Mutating a minibinder against a Syntrophomonadaceae protein

The target was the dinitrogenase iron-molybdenum cofactor biosynthesis domain-containing protein from a Syntrophomonadaceae bacterium.

Target sequence: MKNIAICSSDDKPTAMVDGRFGRCPYFMVWNCDSSEFKSVENTGIDAAHGAGTGAAQVLLQNKVGAILTTRIGPKAFQVLNAAGIKVYQGQDDISVQELLEKYLNQQLQELKQPNN

Starting binder sequence: SIREIIEQIKNTEDLEEKRRLLLELIEAVENEKFDDAFQESLDNFRRYIRENGKSEAEFFEGLDEEELVDQARLLVAIIEVYLEEEEEANQ

This is the structural model for those sequences.
Amino acid sequence: MKNIAICSSDDKPTAMVDGRFGRCPYFMVWNCDSSEFKSVENTGIDAAHGAGTGAAQVLLQNKVGAILTTRIGPKAFQVLNAAGIKVYQGQDDISVQELLEKYLNQQLQELKQPNN
Amino acid sequence: SIREIIEQIKNTEDLEEKRRLLLELIEAVENEKFDDAFQESLDNFRRYIRENGKSEAEFFEGLDEEELVDQARLLVAIIEVYLEEEEEANQ
């Protein structure tokens, strides 16, 4: 089963969500099989262009099949969708752990189009 | 052409051919003079590969079938987004 990524402000599951896809400093990656998080630094965050494409590469290399994000632009959405990564609507005012719990309880909507 | 390479990638099921076509696609795009935004997006895609200490050929060779398919879809998606924008900007 592919992993779940969450845009995060820090490298811990207790961190607040940073739902800016492409610009969040970390992805918290949940392994659905082992029920463990790992943190992955978003090293492409500083690019003037293509921050979303760099983030997409990070997600694929970490076997991510779904990302929970609050905001995503049209280019990033198109790239993720074409790469087979599903996008779910997150929120910024909770922790990464809390957002994951909402996802696992089927409380998040899959985005069918960009929201930024 | 870049578009012909993309169509071949989409239509091939042979993993070795897909690896070869991906390398051909990168070279073809690198030889074109695209705008700065496209070049930066391509550089971001390639930067992660280089930071892992591998050539593109070594990177693609190390991928299993699912990973290779995912990487092909990503690279094609990046290029198609920017090719579409180039066509719109020239209207």

All structures and binding effects described here were predicted by computation, and none was measured.

The first variant, N44M+Q71V, replaced binder residues that hydrogen-bonded to the target's Gly50 backbone and Gln57, respectively. Predicted affinity was far lower, and the starting design remained the baseline. No reliable binding mode emerged, possibly because neither nonpolar replacement could make those bonds.

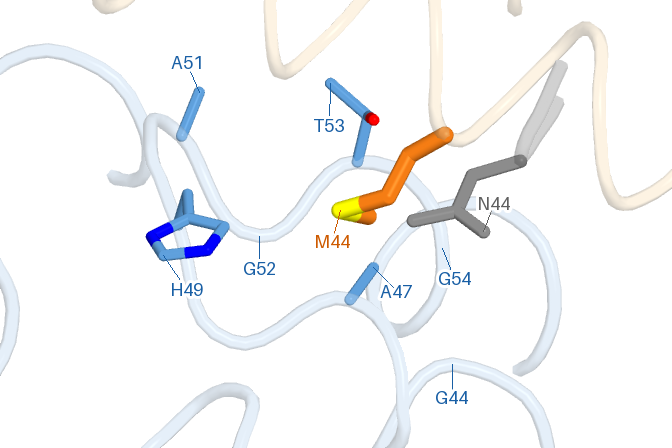
N44M, with the old side chain gray, the new one orange and target residues, including His49 and Thr53, blue. In every panel, a dashed line is a polar contact in that particular model; the text counts only contacts that most of the models share.

E40D+V81I altered the binder's Glu40, which lay against target residues Ala47 to His49, and Val81, which touched target Lys75 and Gln78. Computed binding hardly moved, and the baseline stayed. The shorter Asp40 still held target His49 and Ile81 kept both partners, suggesting that these conservative changes preserved what mattered.

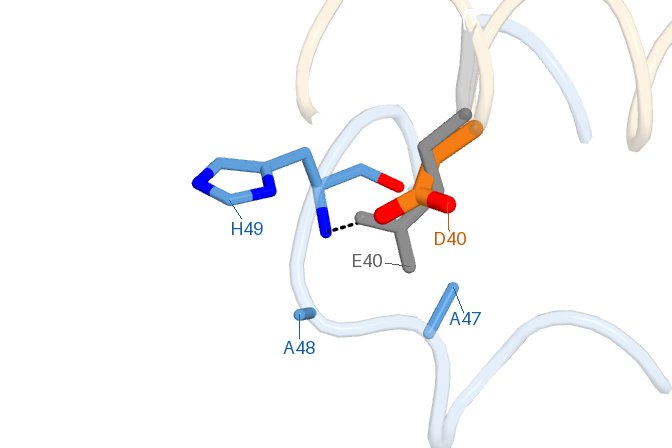
E40D beside target Ala47, Ala48 and His49.

In S41R+K54E+R73E, the binder's Ser41 had grazed target His49, Gly50 and Thr53, its Lys54 had no regular partner, and its Arg73 had rested on target Ala83. The variant came out far behind in the prediction. It could not be placed with confidence, so the cause remained unclear.

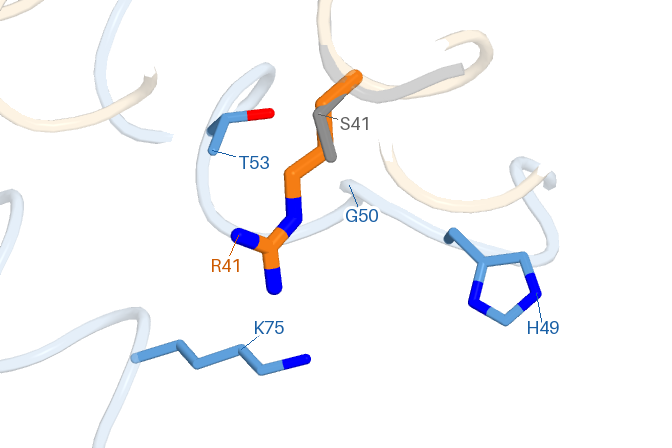
S41R, overlaid on the baseline's pose, near target His49, Gly50 and Thr53.

Q8R+S41E+N44E changed the binder's noncontacting Gln8, its loosely engaged Ser41, and Asn44, which bonded to target Gly50. Computed binding went up sharply, and this became the baseline. Glu41 hydrogen-bonded to the target's Ala51 and Thr53 backbone and the Thr53 side chain, while Glu44 lay against target Thr53 and Gly54. Carboxylates suit exposed backbone amides, which may explain the gain, though no mutation was tested alone.

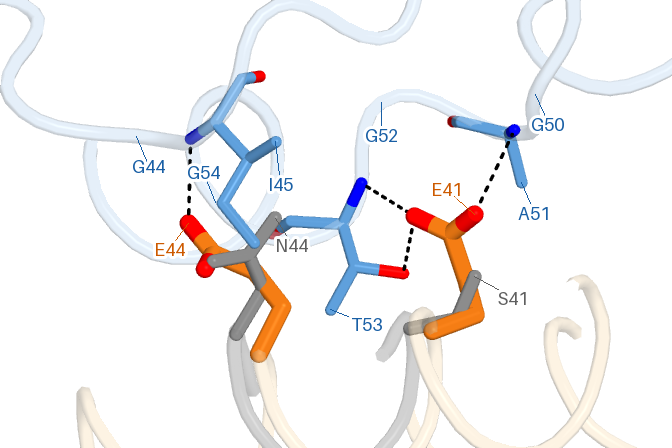
N44E+S41E with target Ala51, Thr53 and Gly54.

I78T+Y82M replaced binder Ile78, which touched target Thr53 and Val79, and binder Tyr82, which leaned on target Lys75. The pair was predicted to be tolerated but was not kept. Thr78 hydrogen-bonded to target Thr53, perhaps offsetting its lost contact with Val79 and the disengagement of binder Met82.

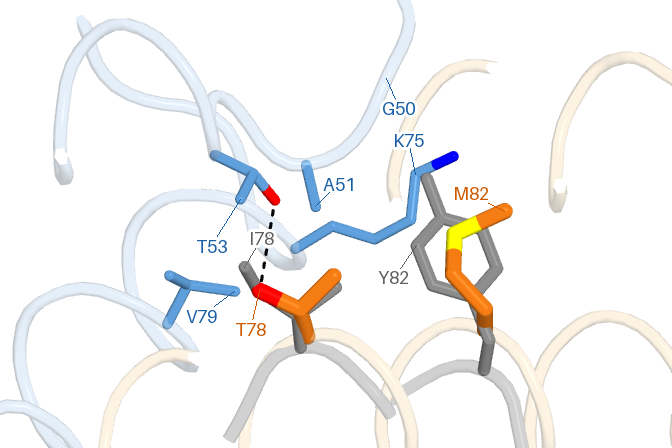
I78T+Y82M near target Thr53, Lys75 and Val79.

E67P+R73Y+I78R changed the binder's salt bridge to target Lys63 and its contacts with target Ala83, Thr53 and Val79. Predicted affinity was much lower, with no convincing pose. Proline may have disturbed the helix, or arginine may have fitted poorly beside the target's nonpolar Val79.

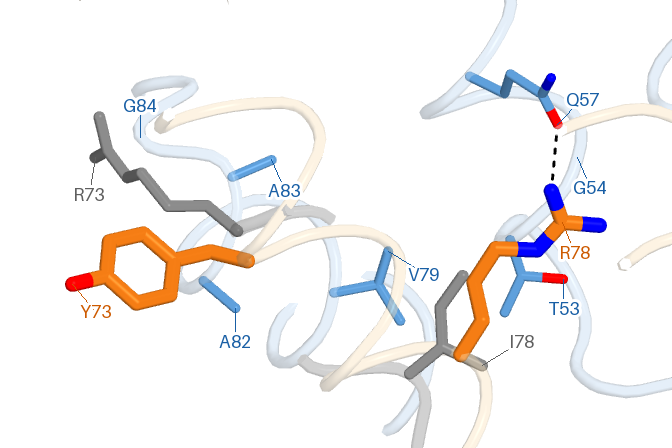
I78R+R73Y near target Thr53, Val79 and Ala83.

E41N+R73M exchanged the glutamate bonded to target Ala51 and Thr53 and the arginine resting on target Ala83. Computed binding went down steeply. Asn41 still bonded to both partners, whereas Met73 only brushed target Ala82 and Ala83. Weaker hydrogen bonds from a neutral amide, looser packing or both could have been responsible.

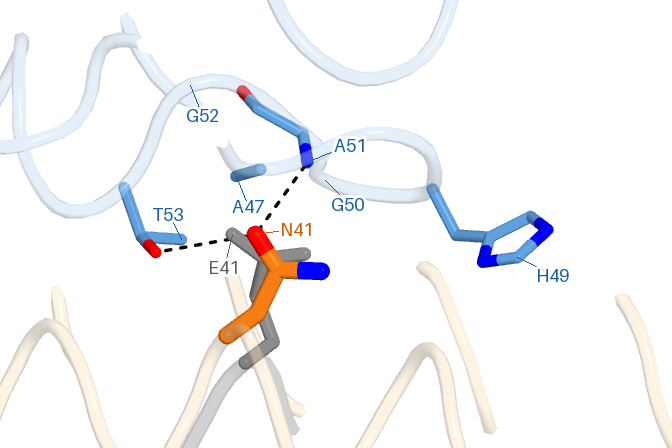
E41N beside target Gly50, Ala51 and Thr53.

In D70N+Q71V, binder Asp70 had formed a salt bridge with target Lys2 and touched Leu60, and binder Gln71 had bonded to target Gln57. The pair was predicted to be severely damaging. Of those contacts only the one with Leu60 survived, so the lost polar interactions were the likely cost.

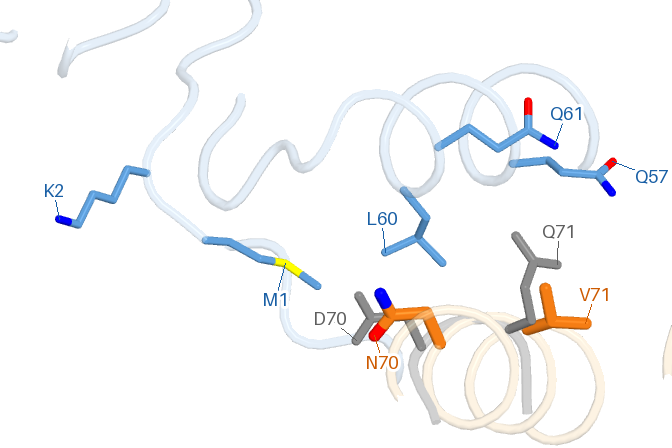
D70N+Q71V with target Lys2, Gln57 and Leu60.

D70L+E84L replaced the same aspartate along with binder Glu84, which hydrogen-bonded to target Gln78. This variant came out behind in the prediction. Leu70 still touched target Leu60, but the salt bridge and hydrogen bond vanished, again suggesting that polar contacts contributed.

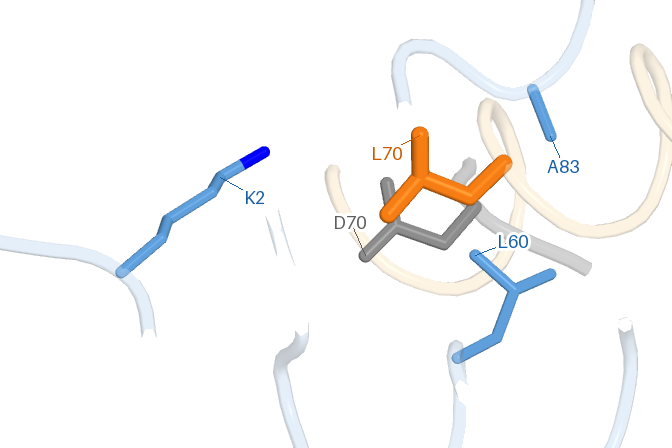
D70L near target Lys2, Leu60 and Ala83.

E44A+E66I+L74A altered the binder's Glu44, against target Thr53 and Gly54, its Glu66, just reaching target Lys2, and its Leu74, seated among target Ala56, Gln57 and Leu60. Predicted affinity was far lower. Both alanines made only glancing contacts, and binder Glu41 let go of target Ala51. The small side chains probably left the interface underfilled.

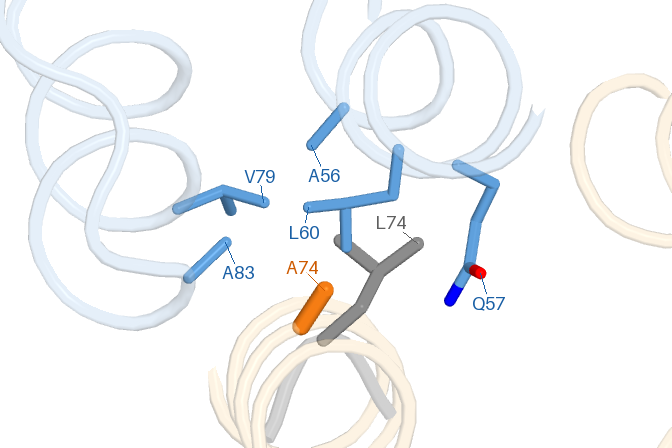
L74A facing target Ala56, Gln57 and Leu60.

In A37E+Y48F, binder Ala37 had no lasting contact, while binder Tyr48 had bonded to target Thr43 and covered Gly54, Gln57 and Val58. Predicted affinity was higher, and both mutations joined the baseline. Glu37 formed a salt bridge with target Lys75, and Phe48 lay across target Gln57, Val58 and Gln61. The added charge pair plausibly helped, although its effect was not separated from the ring's.

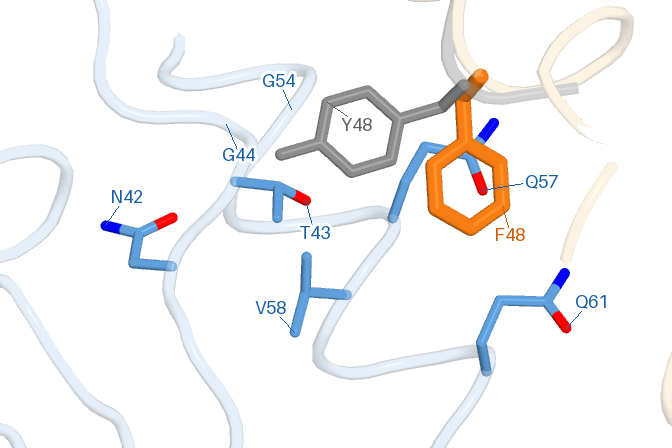
Y48F with target Thr43, Gln57, Val58 and Gln61.

L22A+E32R+A77G changed two noncontacting binder residues and Ala77, which touched target Val79. Computed binding was essentially level, and the baseline was retained. Gly77 only skimmed target Val79 and Ala82, so the missing methyl group apparently mattered little.

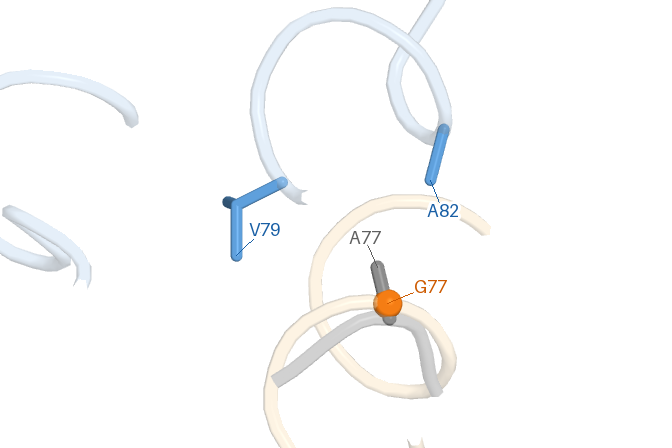
A77G opposite target Val79 and Ala82.

E44Y+F45L+I78N replaced three binder residues that all touched target Thr53, along with Gly54, Gln57 and Val79, respectively. The combination was predicted to be highly damaging. No dependable complex was obtained, perhaps because so much of the packing around Thr53 changed at once.

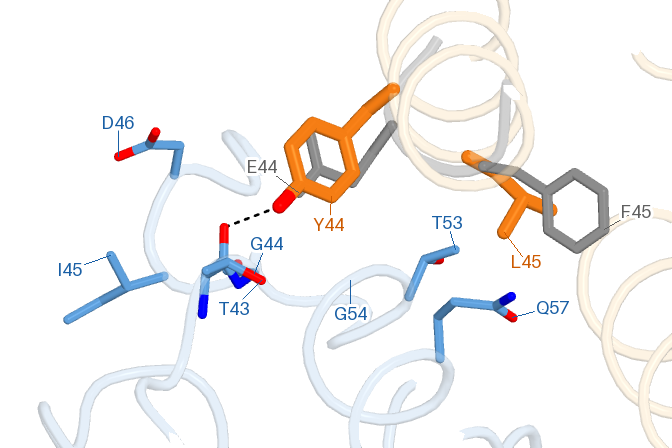
E44Y+F45L near target Thr53, Gly54 and Gln57.

E44S+A77F+Y82S altered binder Glu44, on target Thr53 and Gly54, binder Ala77, on target Val79, and binder Tyr82, which by then touched target Ala51 and Lys75. Computed binding went down a long way. Phe77 reached target Gln78, Val79 and Ala82, but the serines made little or no contact. Binder Leu74 and Ile78 also lost some packing, as though the bulky ring had propped the helix away.

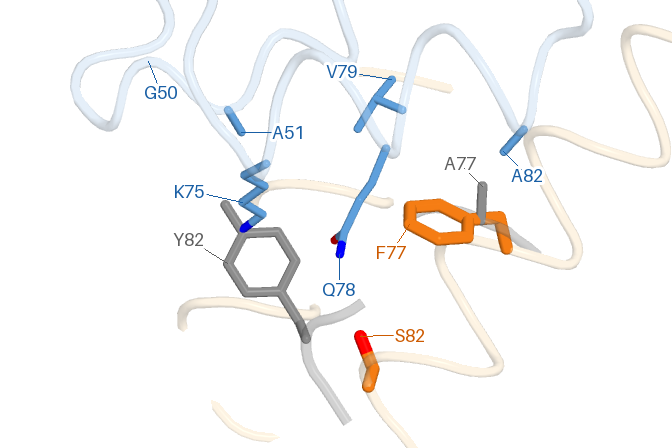
A77F+Y82S with target Ala51, Lys75, Gln78 and Val79.

E44L+F48I+L74E changed that glutamate again, together with the binder's ring over target Gln57, Val58 and Gln61 and its leucine against target Ala56, Gln57 and Leu60. It came out far behind in the prediction. All three replacements made contact, and Glu74 even hydrogen-bonded to target Gln57, but burying a charge beside Ala56 and Leu60 probably cost more than the bonds repaid.

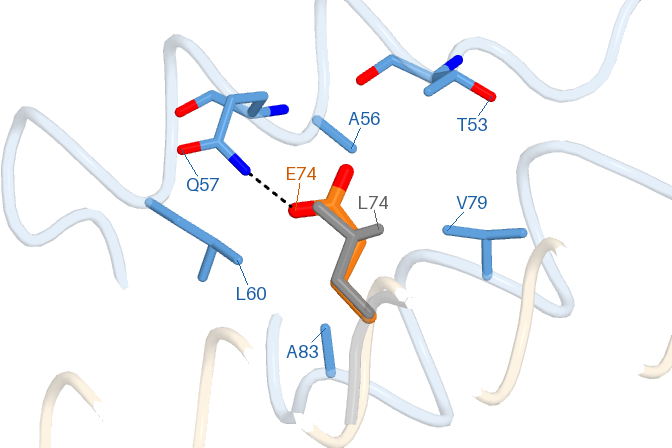
L74E among target Ala56, Gln57 and Leu60.

F34I+F59R+E88R involved binder residues with no persistent contacts, apart from a light touch of Phe59 on target Gln61. The set was predicted to be advantageous and became the baseline. None of the new side chains engaged the target, so their contacts did not explain the gain. Elsewhere, binder Glu44 acquired a hydrogen bond to the target's Ile45 backbone, and binder Glu84 regained target Gln78.

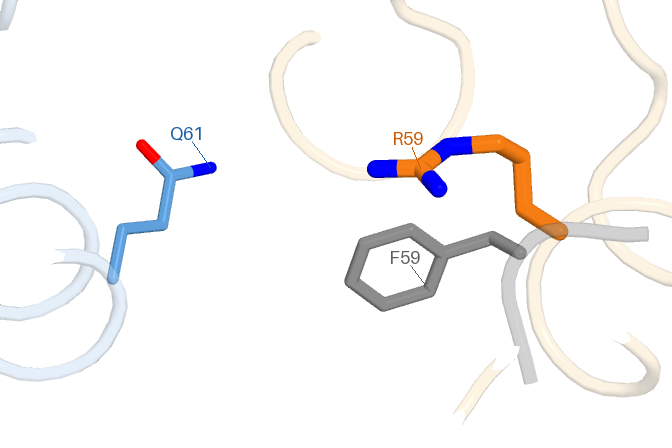
F59R with target Gln61.

That variant was the best overall, carrying Q8R+F34I+A37E+S41E+N44E+Y48F+F59R+E88R, with a confidently modelled interface and far higher predicted affinity than the start.

Final binder sequence: SIREIIERIKNTEDLEEKRRLLLELIEAVENEKIDDEFQEELDEFRRFIRENGKSEAERFEGLDEEELVDQARLLVAIIEVYLEEEERANQ

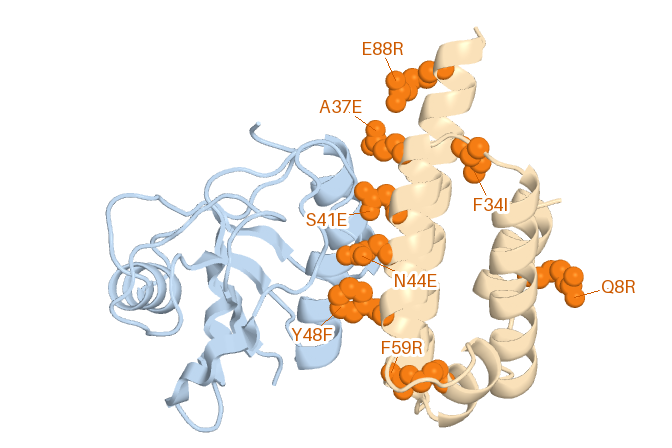
The final complex, with the target pale blue, the binder pale orange and side chains that differ from the start as orange spheres.

The predictions favored a binder that met this target with two helices. On one, they favored glutamates at 41 and 44 for the target's backbone at Ile45, Ala51 and Thr53, a glutamate at 37 for target Lys75, and an aromatic ring at 48 over target Gln57 and Val58. On the other, they favored leucine at 74 against target Ala56 and Leu60, a small residue at 77, and isoleucine or threonine at 78. Around that core they favored keeping the binder's Asp70, Gln71 and Arg73, although the bridge from Asp70 to target Lys2 was absent from the final model. Binder Glu67 and Glu85 paired with target Lys63 and Lys75.

The changes to avoid were replacing the binder's Glu41 or Glu44, shrinking or charging position 74, adding bulk at 77, putting arginine or asparagine at 78, and stripping the polar contacts at 70 and 71. Because the mutations always came in groups, each of these preferences remained an inference.